# Exploring an antibody interface with a DUF4031 domain-containing protein

The target is a DUF4031 domain-containing protein.

Target sequence: MAVYVDDMRAPYRRMLMCHMLADTDDELHAMAALIGVARRWWQSPEKTSGSHYDICLTKRALAVKAGAVEITLRQASAMNLRRRATGELGPPEEALPWREMFRANARRA

Starting antibody Fv, with heavy (HC) and light (LC) chains each numbered sequentially: VH: QVQLVQSGAEVKKPGASVKVSCKASGYDFILFRLHWVRQAPGQGLEWMGYIYPLLNLTKYNEKFRGKATMTSDTSASTAYMELSSLRSDDTAVYYCARKGRYSAALGYWGQGTTVTVSS VL: DIVMTQSPSTLSASVGDRVTITCKASQDIYNRLAWYQQKPGKAPKLLISDASSLASGVPSRFSGSGSGTEFTLTISSLQPDDFATYFCQQYYSYPLTFGQGTKLEIK

Predicted complex (target, then binder):
């Protein structure tokens, strides 16, 4: 419930990759361990758009079976923006409206 | 230095209404939910609902739907909660609160507004 | 609604004691649990978020543990400033709900 996987399909070697996010790093690392994804695939918040793992589609399917919520790449991007602004990803269904209103408000300022 | 400063204590008769304010400073008011929590004398804490100014959304604990109305004035960085048709069991301290820096737990609290309803 | 049940309701202890307060959730809330301290006439103060993350400025003698449905708050060496009422609270789903509180009294 608190772990999300997007629908990106980026080629890497012989795999297709997507992002895995979570509301907390503890949940993120716990899901990674459960589905057998090594810590080296973790992208720390200092060097990327936010804390996440890069995972292949096989591992994505395991995450979904274990309860991860499927989101779109656009939702994941908006959720990361919200986390940078407020400290929380927020629910996926709010992601795109939130980004729209956030950007509209920033232009007014 | 997030601060939430609430309006002063109120004494009301049954049947009246009251509007409690919560003025926020030290952060971008519209980006965060502002929650309302009540505490009856000698009792625990009850979540009443929130207002989220950016999205113009409110969410009420069903127990307080129809009793409480939550609004905000973004130009004044102030949230309001109006309680209608007051009864003696509405006597409580009412707090506004915002999530803390790193989680949805309530890290910032107003000082509380005591509302006393007596005949 | 998720019911949060604390135990004990009242706890008497002496300065220097190790105390443990427990909180049970009526369903799995993952790590979405906070602990608050409240002194008479004051607003609650956040001690711990996400079950175990110590809030800024909170002394290290406070710690939290647990996940799922059972959680604990531990004070490793009780100080005079720690006599207060403690609440757990879940933020996994709305409505947000609090435990009934544990009053920690000086013995």
């Amino acid at each position: 419930m608190a772990v999300y996987v997007d629908d990106m399909r980026a080629p890497y070697r012989r795999m297709l990759m997507c992002h895995m996010l979570a509301d907390t790093d503890d949940e993120l690392h716990a899901m990674a361990a459960l589905i057998g994804v090594a810590r080296r695939w973790w992208q720390s918040p200092e060097k990327t758009s936010g804390s996440h793992y890069d995972i292949c589609l096989t591992k994505r399917a395991l995450a979904v079976k274990a309860g991860a919520v499927e989101i779109t790449l656009r939702q994941a991007s908006a959720m990361n923006l919200r986390r940078r602004a407020t400290g929380e990803l927020g629910p996926p269904e709010e992601a795109l409206p939130w980004r729209e209103m956030f950007r509209a408000n920033a232009r007014r300022a | 230095q997030v601060q939430l400063v609430q309006s002063g204590a109120e004494v009301k008769k049954p049947g009246a209404s009251v509007k409690v304010s919560c003025k926020a400073s030290g952060y971008d008011f519209i980006l965060f939910r502002l929650h309302w929590v009540r505490q009856a004398p000698g009792q625990g804490l009850e979540w009443m609902g929130y207002i989220y100014p950016l999205l113009n959304l409110t969410k009420y604990n069903e127990k307080f739907r129809g009793k409480a109305t939550m609004t905000s004035d973004t130009s004044a960085s102030t949230a309001y909660m109006e309680l209608s048709s007051l009864r003696s069991d509405d006597t409580a301290v009412y707090y506004c609160a915002r999530k803390g820096r790193y989680s949805a737990a309530l890290g910032y609290w107003g000082q509380g507004t005591t509302v006393t309803v007596s005949s | 609604d998720i019911v949060m049940t604390q135990s004990p309701s009242t706890l008497s202890a002496s300065v220097g004691d190790r105390v443990t307060i427990t909180c049970k959730a009526s369903q799995d809330i993952y790590n979405r649990l906070a602990w608050y301290q409240q002194k008479p006439g004051k607003a609650p103060k956040l001690l711990i978020s996400d079950a175990s993350s110590l809030a800024s400025g909170v002394p290290s003698r406070f710690s939290g543990s647990g996940s799922g449905t059972e959680f604990t708050l531990t004070i490793s060496s009780l100080q005079p400033d720690d006599f207060a009422t403690y609440f757990c609270q879940q933020y996994y789903s709305y409505p947000l709900t609090f435990g009934q509180g544990t009053k920690l009294e000086i013995k």

Every structure and binding outcome here is a prediction from a modeled interface, not a measurement.

## Round 1: LC Arg32Tyr

LC Arg32, in CDR-L1, forms salt bridges with target Asp23 and Glu27. The predicted effect of tyrosine is strongly unfavorable for binding, so the starting design remains the baseline. The variant cannot be placed reliably, perhaps because a neutral ring cannot pair with those acidic side chains as arginine does.

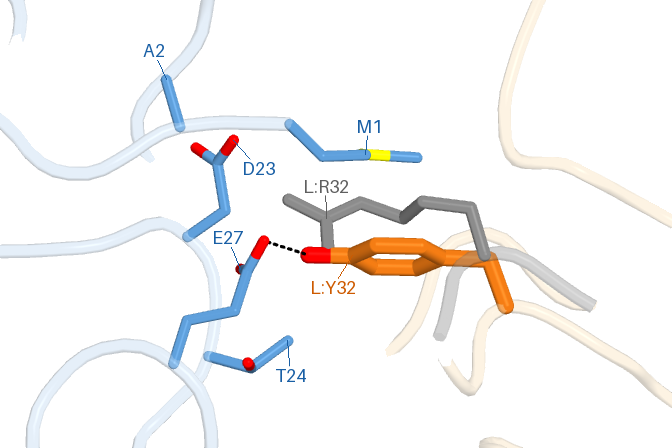
LC Arg32Tyr near target Asp23 and Glu27, with the old side chain gray, the new one orange and target residues blue. Dashes in these pictures mark polar contacts in a single prediction; the discussion ignores those that don't recur across predictions.

## Round 2: HC Leu54Ile

HC Leu54, in CDR-H2, rests against target Trp98, Met101 and Phe102. With isoleucine, predicted affinity increases, and this variant becomes the baseline.

HC Ile54 keeps the same partners, while HC Leu55 gains contact with target Pro97. HC Lys99 loses its packing against target Glu88, and LC Arg32 its salt bridge to target Asp23. Branching nearer the backbone may fit this hydrophobic helix face better, though the contacts alone do not explain the gain.

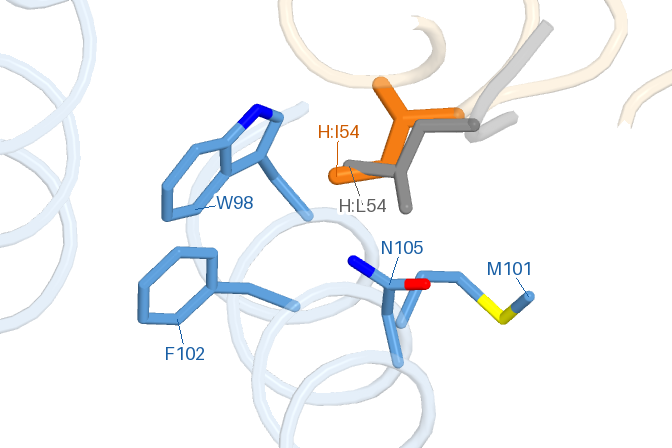
HC Leu54Ile beside target Trp98, Met101 and Phe102.

## Round 3: HC Lys99Gly

HC Lys99, in CDR-H3, hydrogen-bonds to the backbone of target Thr86. Modeling indicates severely impaired binding with glycine, and the baseline stays. No dependable binding arrangement emerges. Removing the side chain probably costs the hydrogen bond and may also loosen the loop.

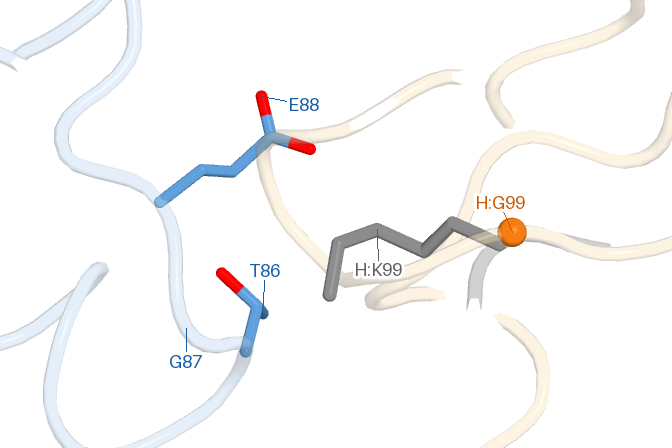
HC Lys99Gly laid onto the baseline pose, near target Thr86, Gly87 and Glu88.

## Round 4: HC Leu31Phe/Leu55Phe

HC Leu31, in CDR-H1, touches target Phe102, while HC Leu55, in CDR-H2, lies against target Glu94, Pro97 and Trp98. The variant's affinity is estimated to be far below the baseline's, so it is dropped. Its position on the target is uncertain. Either ring could be too bulky, but their effects cannot be separated.

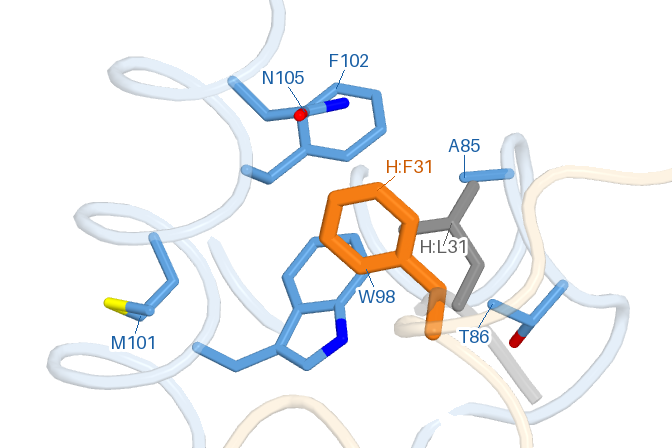
HC Leu31Phe near target Ala85, Thr86, Trp98 and Phe102.

## Round 5: HC Leu31Ile/Arg101Lys

HC Leu31 contacts target Phe102, whereas HC Arg101, in CDR-H3, has no consistent target partner. With both replacements, the antibody is expected to bind more tightly, and the pair joins the baseline.

HC Ile31 now reaches target Ala85, Thr86 and Trp98 as well as Phe102, bridging two helical segments. HC Lys101 hydrogen-bonds to the backbone of target Arg84, while LC Tyr30 loses contact with target Glu27. Broader packing and the new bond could each help, but neither replacement can be credited alone.

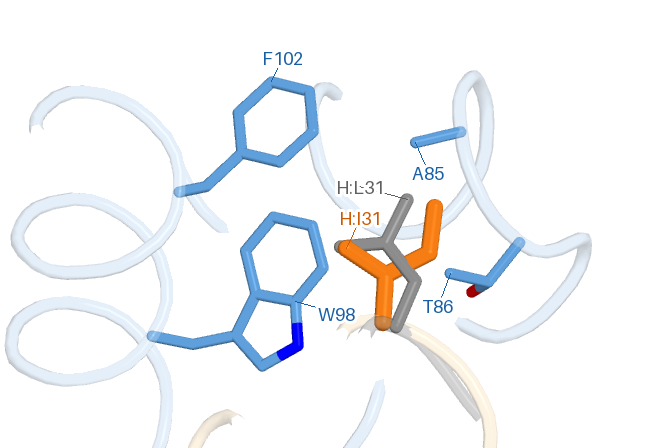
HC Leu31Ile among target Ala85, Thr86, Trp98 and Phe102.

## Round 6: HC Ile30Pro/Lys101Thr

HC Ile30, in CDR-H1, leans on target Asn105, and HC Lys101 bonds to the target's Arg84 backbone. In the model, these replacements seem to diminish affinity sharply, and neither is kept.

HC Pro30 only grazes target Asn105, and HC Thr101 only brushes target Gly87. HC Ile31 and HC Ile54 both lose target Trp98. Proline may reshape its loop, and threonine may be too short to replace lysine's bond.

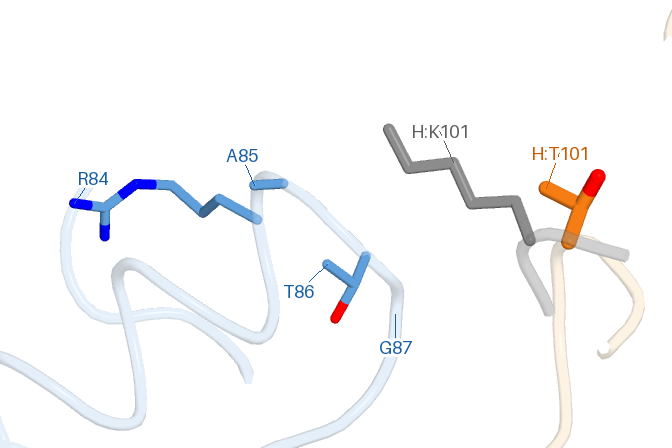
HC Lys101Thr beside target Arg84 through Gly87.

## Round 7: HC Phe32Thr

HC Phe32, in CDR-H1, sits against target Thr86. The computed effect of threonine is highly unfavorable for binding, and the baseline holds. The model finds no convincing placement, suggesting that a small polar side chain cannot supply the ring's packing or its support of the loop.

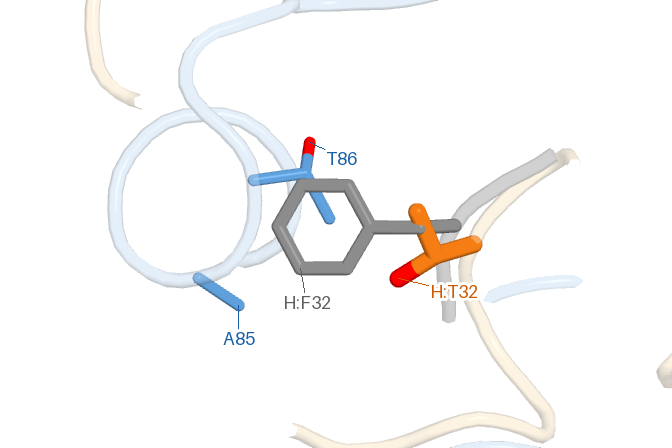
HC Phe32Thr laid onto the baseline pose, near target Ala85 and Thr86.

## Round 8: HC Gly107Leu

HC Gly107, in CDR-H3, makes no lasting contact with the target. With leucine, predicted affinity roughly matches the baseline, which is retained. HC Leu107 also finds no partner, so the added bulk probably falls outside the interface.

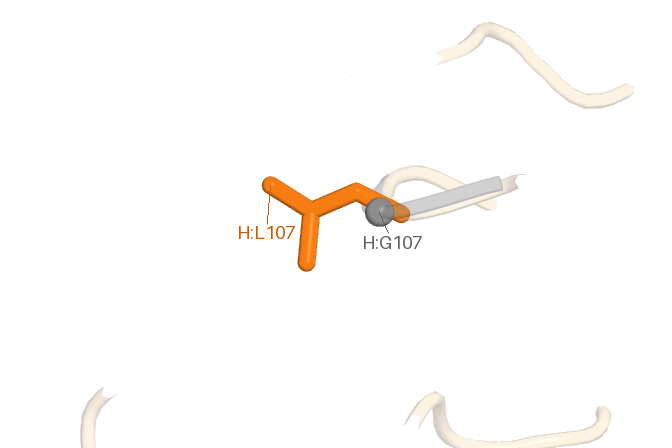
HC Gly107Leu, with no target residue close enough to draw.

## Round 9: HC Ile31Thr/LC Arg32Tyr

HC Ile31 nestles among target Ala85, Thr86, Trp98 and Phe102. LC Arg32 touches target Met1 and pairs with target Glu27. The model predicts greatly impaired binding, and the variant is discarded.

Its binding geometry is unresolved. The LC replacement was already damaging alone in round 1, so any added cost of a polar residue at HC position 31 is unknown.

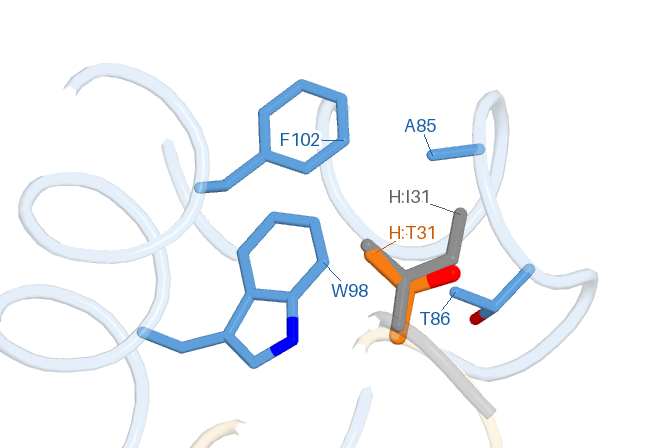
HC Ile31Thr near target Ala85, Thr86, Trp98 and Phe102.

## Round 10: HC Arg33Tyr/LC Ser93Asp

HC Arg33, in CDR-H1, forms a salt bridge with target Glu88 but lies near the like-charged target Arg82. LC Ser93, in CDR-L3, has no regular target contact. Affinity is estimated to be lower than the baseline's, so both original residues stay.

HC Tyr33 hydrogen-bonds to target Arg82, and LC Asp93 remains unengaged. HC Lys99 and the HC Ala104 backbone pick up target Glu88, while HC Lys101 loses its bond to target Arg84. The lost interactions may outweigh the relief of repulsion, although the added negative charge could also matter.

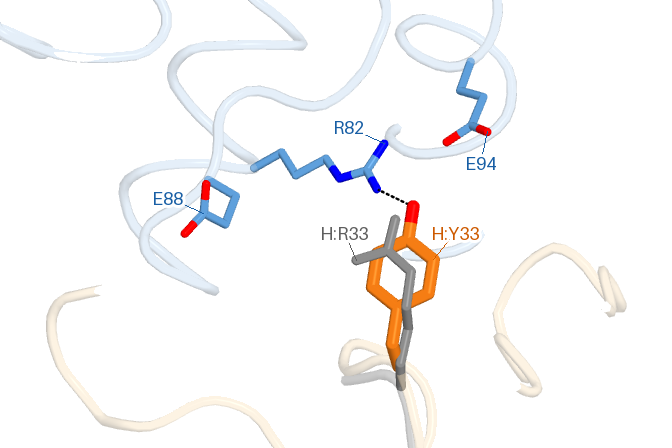
HC Arg33Tyr near target Arg82, Glu88 and Glu94.

## Round 11: LC Tyr30Ser/Leu96Trp

LC Tyr30, in CDR-L1, rests on target Met1, while LC Leu96, in CDR-L3, lacks a stable target contact. With this pair, the antibody is expected to bind about as tightly, and the baseline is unchanged. LC Ser30 scarcely reaches target Met1 and LC Trp96 gains no partner, suggesting that the tyrosine's packing contributes little.

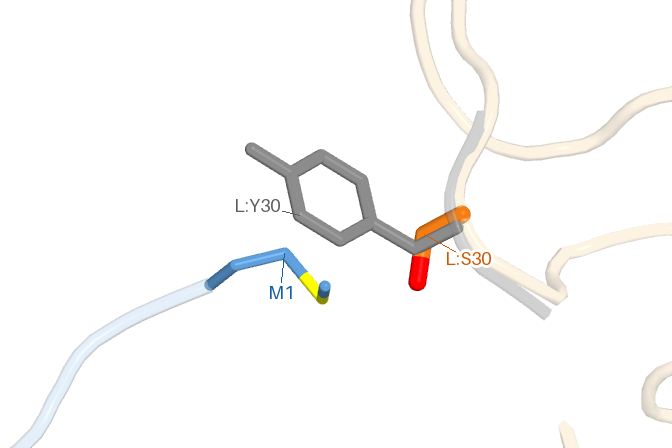
LC Tyr30Ser beside target Met1.

## Round 12: HC Asp28Asn

HC Asp28, in CDR-H1, hydrogen-bonds to target Asn105. Asparagine seems to leave predicted affinity intact and is not carried forward. The similarly sized amide keeps the bond, so a negative charge appears unnecessary here.

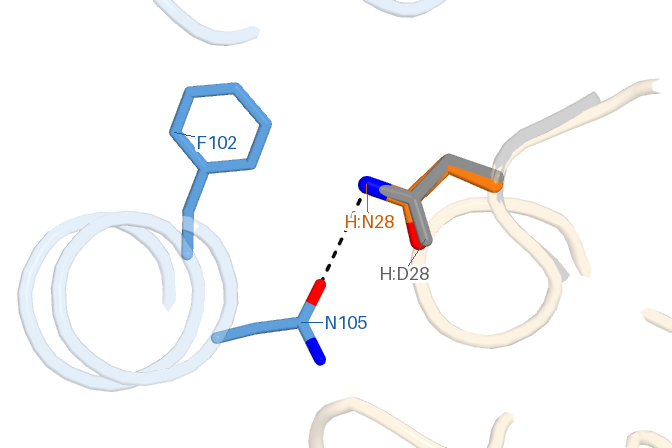
HC Asp28Asn near target Phe102 and Asn105.

## Round 13: HC Ile54Leu/LC Tyr30Val

HC Ile54 covers target Trp98, Met101 and Phe102, and LC Tyr30 touches target Met1. The predicted effect is strongly unfavorable for binding, and the baseline stands.

No trustworthy complex emerges to explain the size of the drop. Reversing round 2 probably contributes, but valine may carry its own cost.

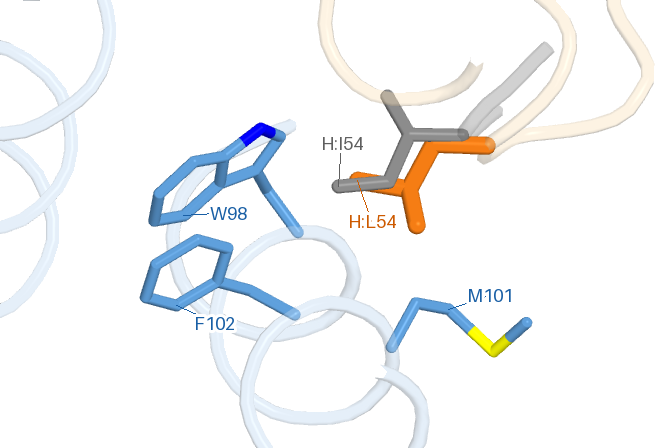
HC Ile54Leu beside target Trp98, Met101 and Phe102.

## Round 14: HC Leu34Val/Ala104Lys

Neither HC Leu34, in CDR-H1, nor HC Ala104, in CDR-H3, consistently touches the target. The variant's computed affinity roughly matches the baseline, and it is not adopted.

HC Val34 remains unengaged. HC Lys104 and HC Lys99 settle against target Glu88, but HC Lys101 loses its bond to target Arg84, so gains and losses may cancel.

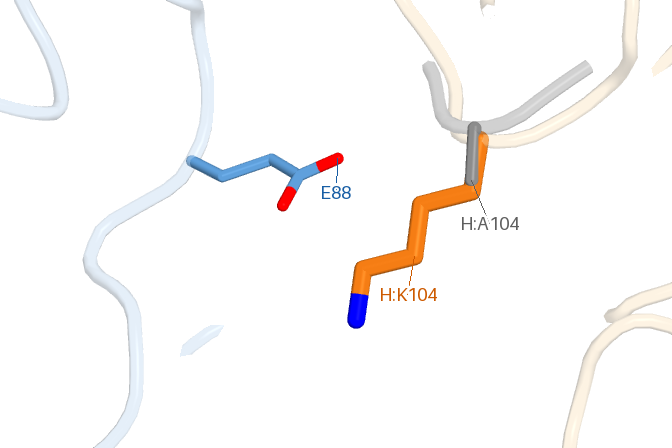
HC Ala104Lys beside target Glu88.

## Round 15: HC Tyr52Asp

HC Tyr52, in CDR-H2, hydrogen-bonds to target Arg82 and Trp98 and also lies against that arginine. Modeling indicates severely impaired binding with aspartate, so tyrosine stays. The variant has no well-defined placement. Although its charge complements arginine, aspartate probably lacks the ring's reach and packing surface.

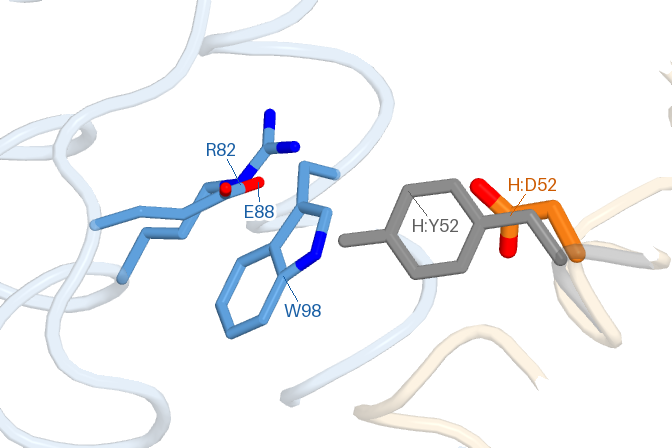
HC Tyr52Asp laid onto the baseline pose, near target Arg82, Glu88 and Trp98.

## Round 16: HC Lys99Arg/LC Tyr30Ser

HC Lys99 bonds to the target's Thr86 backbone, and LC Tyr30 contacts target Met1. Affinity is estimated to be close to that of the baseline, which remains in place.

HC Arg99 bonds instead to the target's Gly87 backbone and lies along target Gly87 and Glu88, while LC Ser30 skims target Glu27. HC Arg33 gains a salt bridge to target Glu94, LC Asn31 a hydrogen bond to target Asp26, and LC Arg32 contact with target Thr24. HC Tyr52 loses its packing against target Arg82. Another long, basic side chain apparently can serve this target loop.

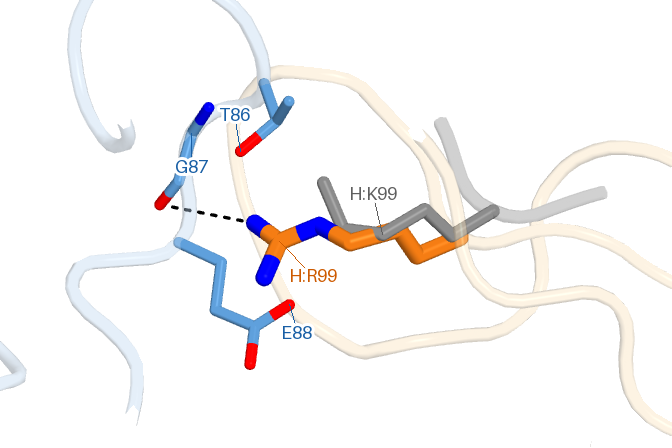
HC Lys99Arg near target Thr86, Gly87 and Glu88.

## Round 17: LC Arg32Thr

LC Arg32 touches target Met1 and forms a salt bridge with target Glu27. With threonine, the antibody is expected to bind less tightly, so arginine is kept. LC Thr32 has no salt bridge and only glancing contact with target Met1. Together with round 1, this suggests that charge and reach matter, with tyrosine's bulk perhaps adding a further penalty.

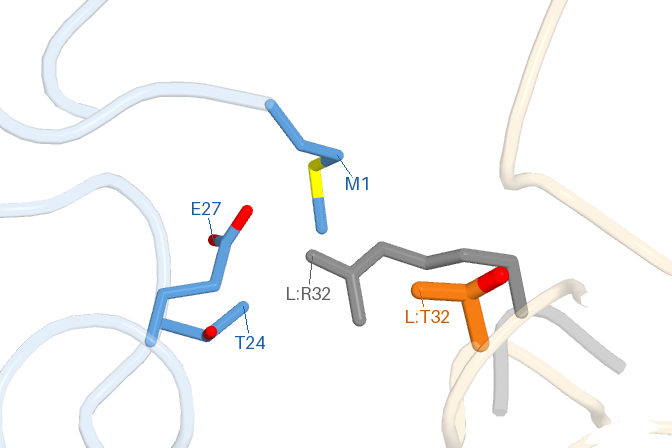
LC Arg32Thr near target Met1, Thr24 and Glu27.

## Round 18: HC Phe32Trp/Ile54Val

HC Phe32 meets target Thr86, and HC Ile54 spans target Trp98, Met101 and Phe102. The pair seems to diminish predicted affinity greatly and is set aside.

HC Trp32 keeps target Thr86, but HC Val54 no longer reaches target Phe102, and HC Ile31 loses target Ala85. Valine may underfill its site, while the larger ring may displace its neighbor.

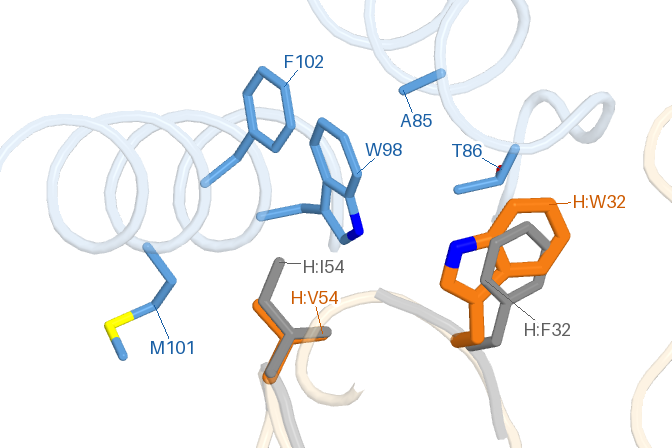
HC Phe32Trp/Ile54Val near target Ala85, Thr86, Trp98, Met101 and Phe102.

## The final design

The best design comes from round 5 and carries HC Leu31Ile/Leu54Ile/Arg101Lys. It is predicted to bind far better than the starting antibody, with moderate confidence in the modeled interface.

Final sequence: VH: QVQLVQSGAEVKKPGASVKVSCKASGYDFIIFRLHWVRQAPGQGLEWMGYIYPILNLTKYNEKFRGKATMTSDTSASTAYMELSSLRSDDTAVYYCARKGKYSAALGYWGQGTTVTVSS VL: DIVMTQSPSTLSASVGDRVTITCKASQDIYNRLAWYQQKPGKAPKLLISDASSLASGVPSRFSGSGSGTEFTLTISSLQPDDFATYFCQQYYSYPLTFGQGTKLEIK

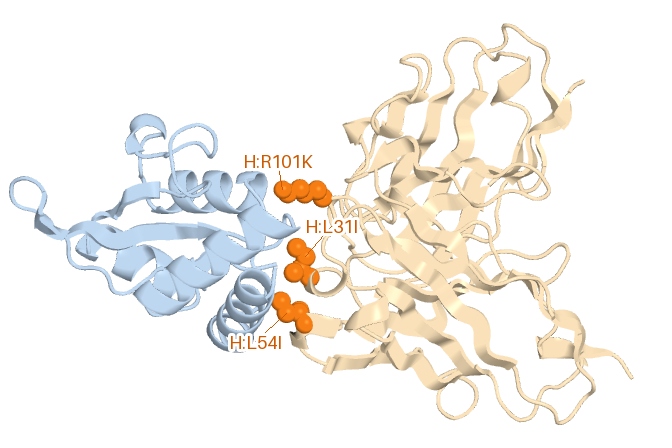
The final complex, with the target pale blue, the antibody pale orange and the side chains of HC Leu31Ile/Leu54Ile/Arg101Lys as orange spheres.

## What this target wants from a binder

The predictions favor closely fitted aliphatic side chains against the target's Trp98, Met101 and Phe102 patch. Isoleucine is preferred at HC 54, and the best design combines it with isoleucine at HC 30 and HC 31 and leucine at HC 55. Nearby, they favor aromatic rings: HC Phe32 against target Thr86, and HC Tyr52 bonding to target Arg82 and Trp98.

Around this core, the predictions favor long, basic side chains. Lysine or arginine at HC 99 and lysine at HC 101 reach the target backbone, while HC Arg33 and LC Arg32 pair with target Glu88 and Glu27, respectively. Changes tried at HC 28, 34, 104 and 107 and at LC 96 make little predicted difference.

The clearest things to avoid are removing the charge at LC 32, the side chain at HC 99, or the rings at HC 32 and HC 52. Proline at HC 30, bulkier rings at HC 31, 32 or 55, and valine at HC 54 also look unfavorable, though that evidence comes only from paired replacements.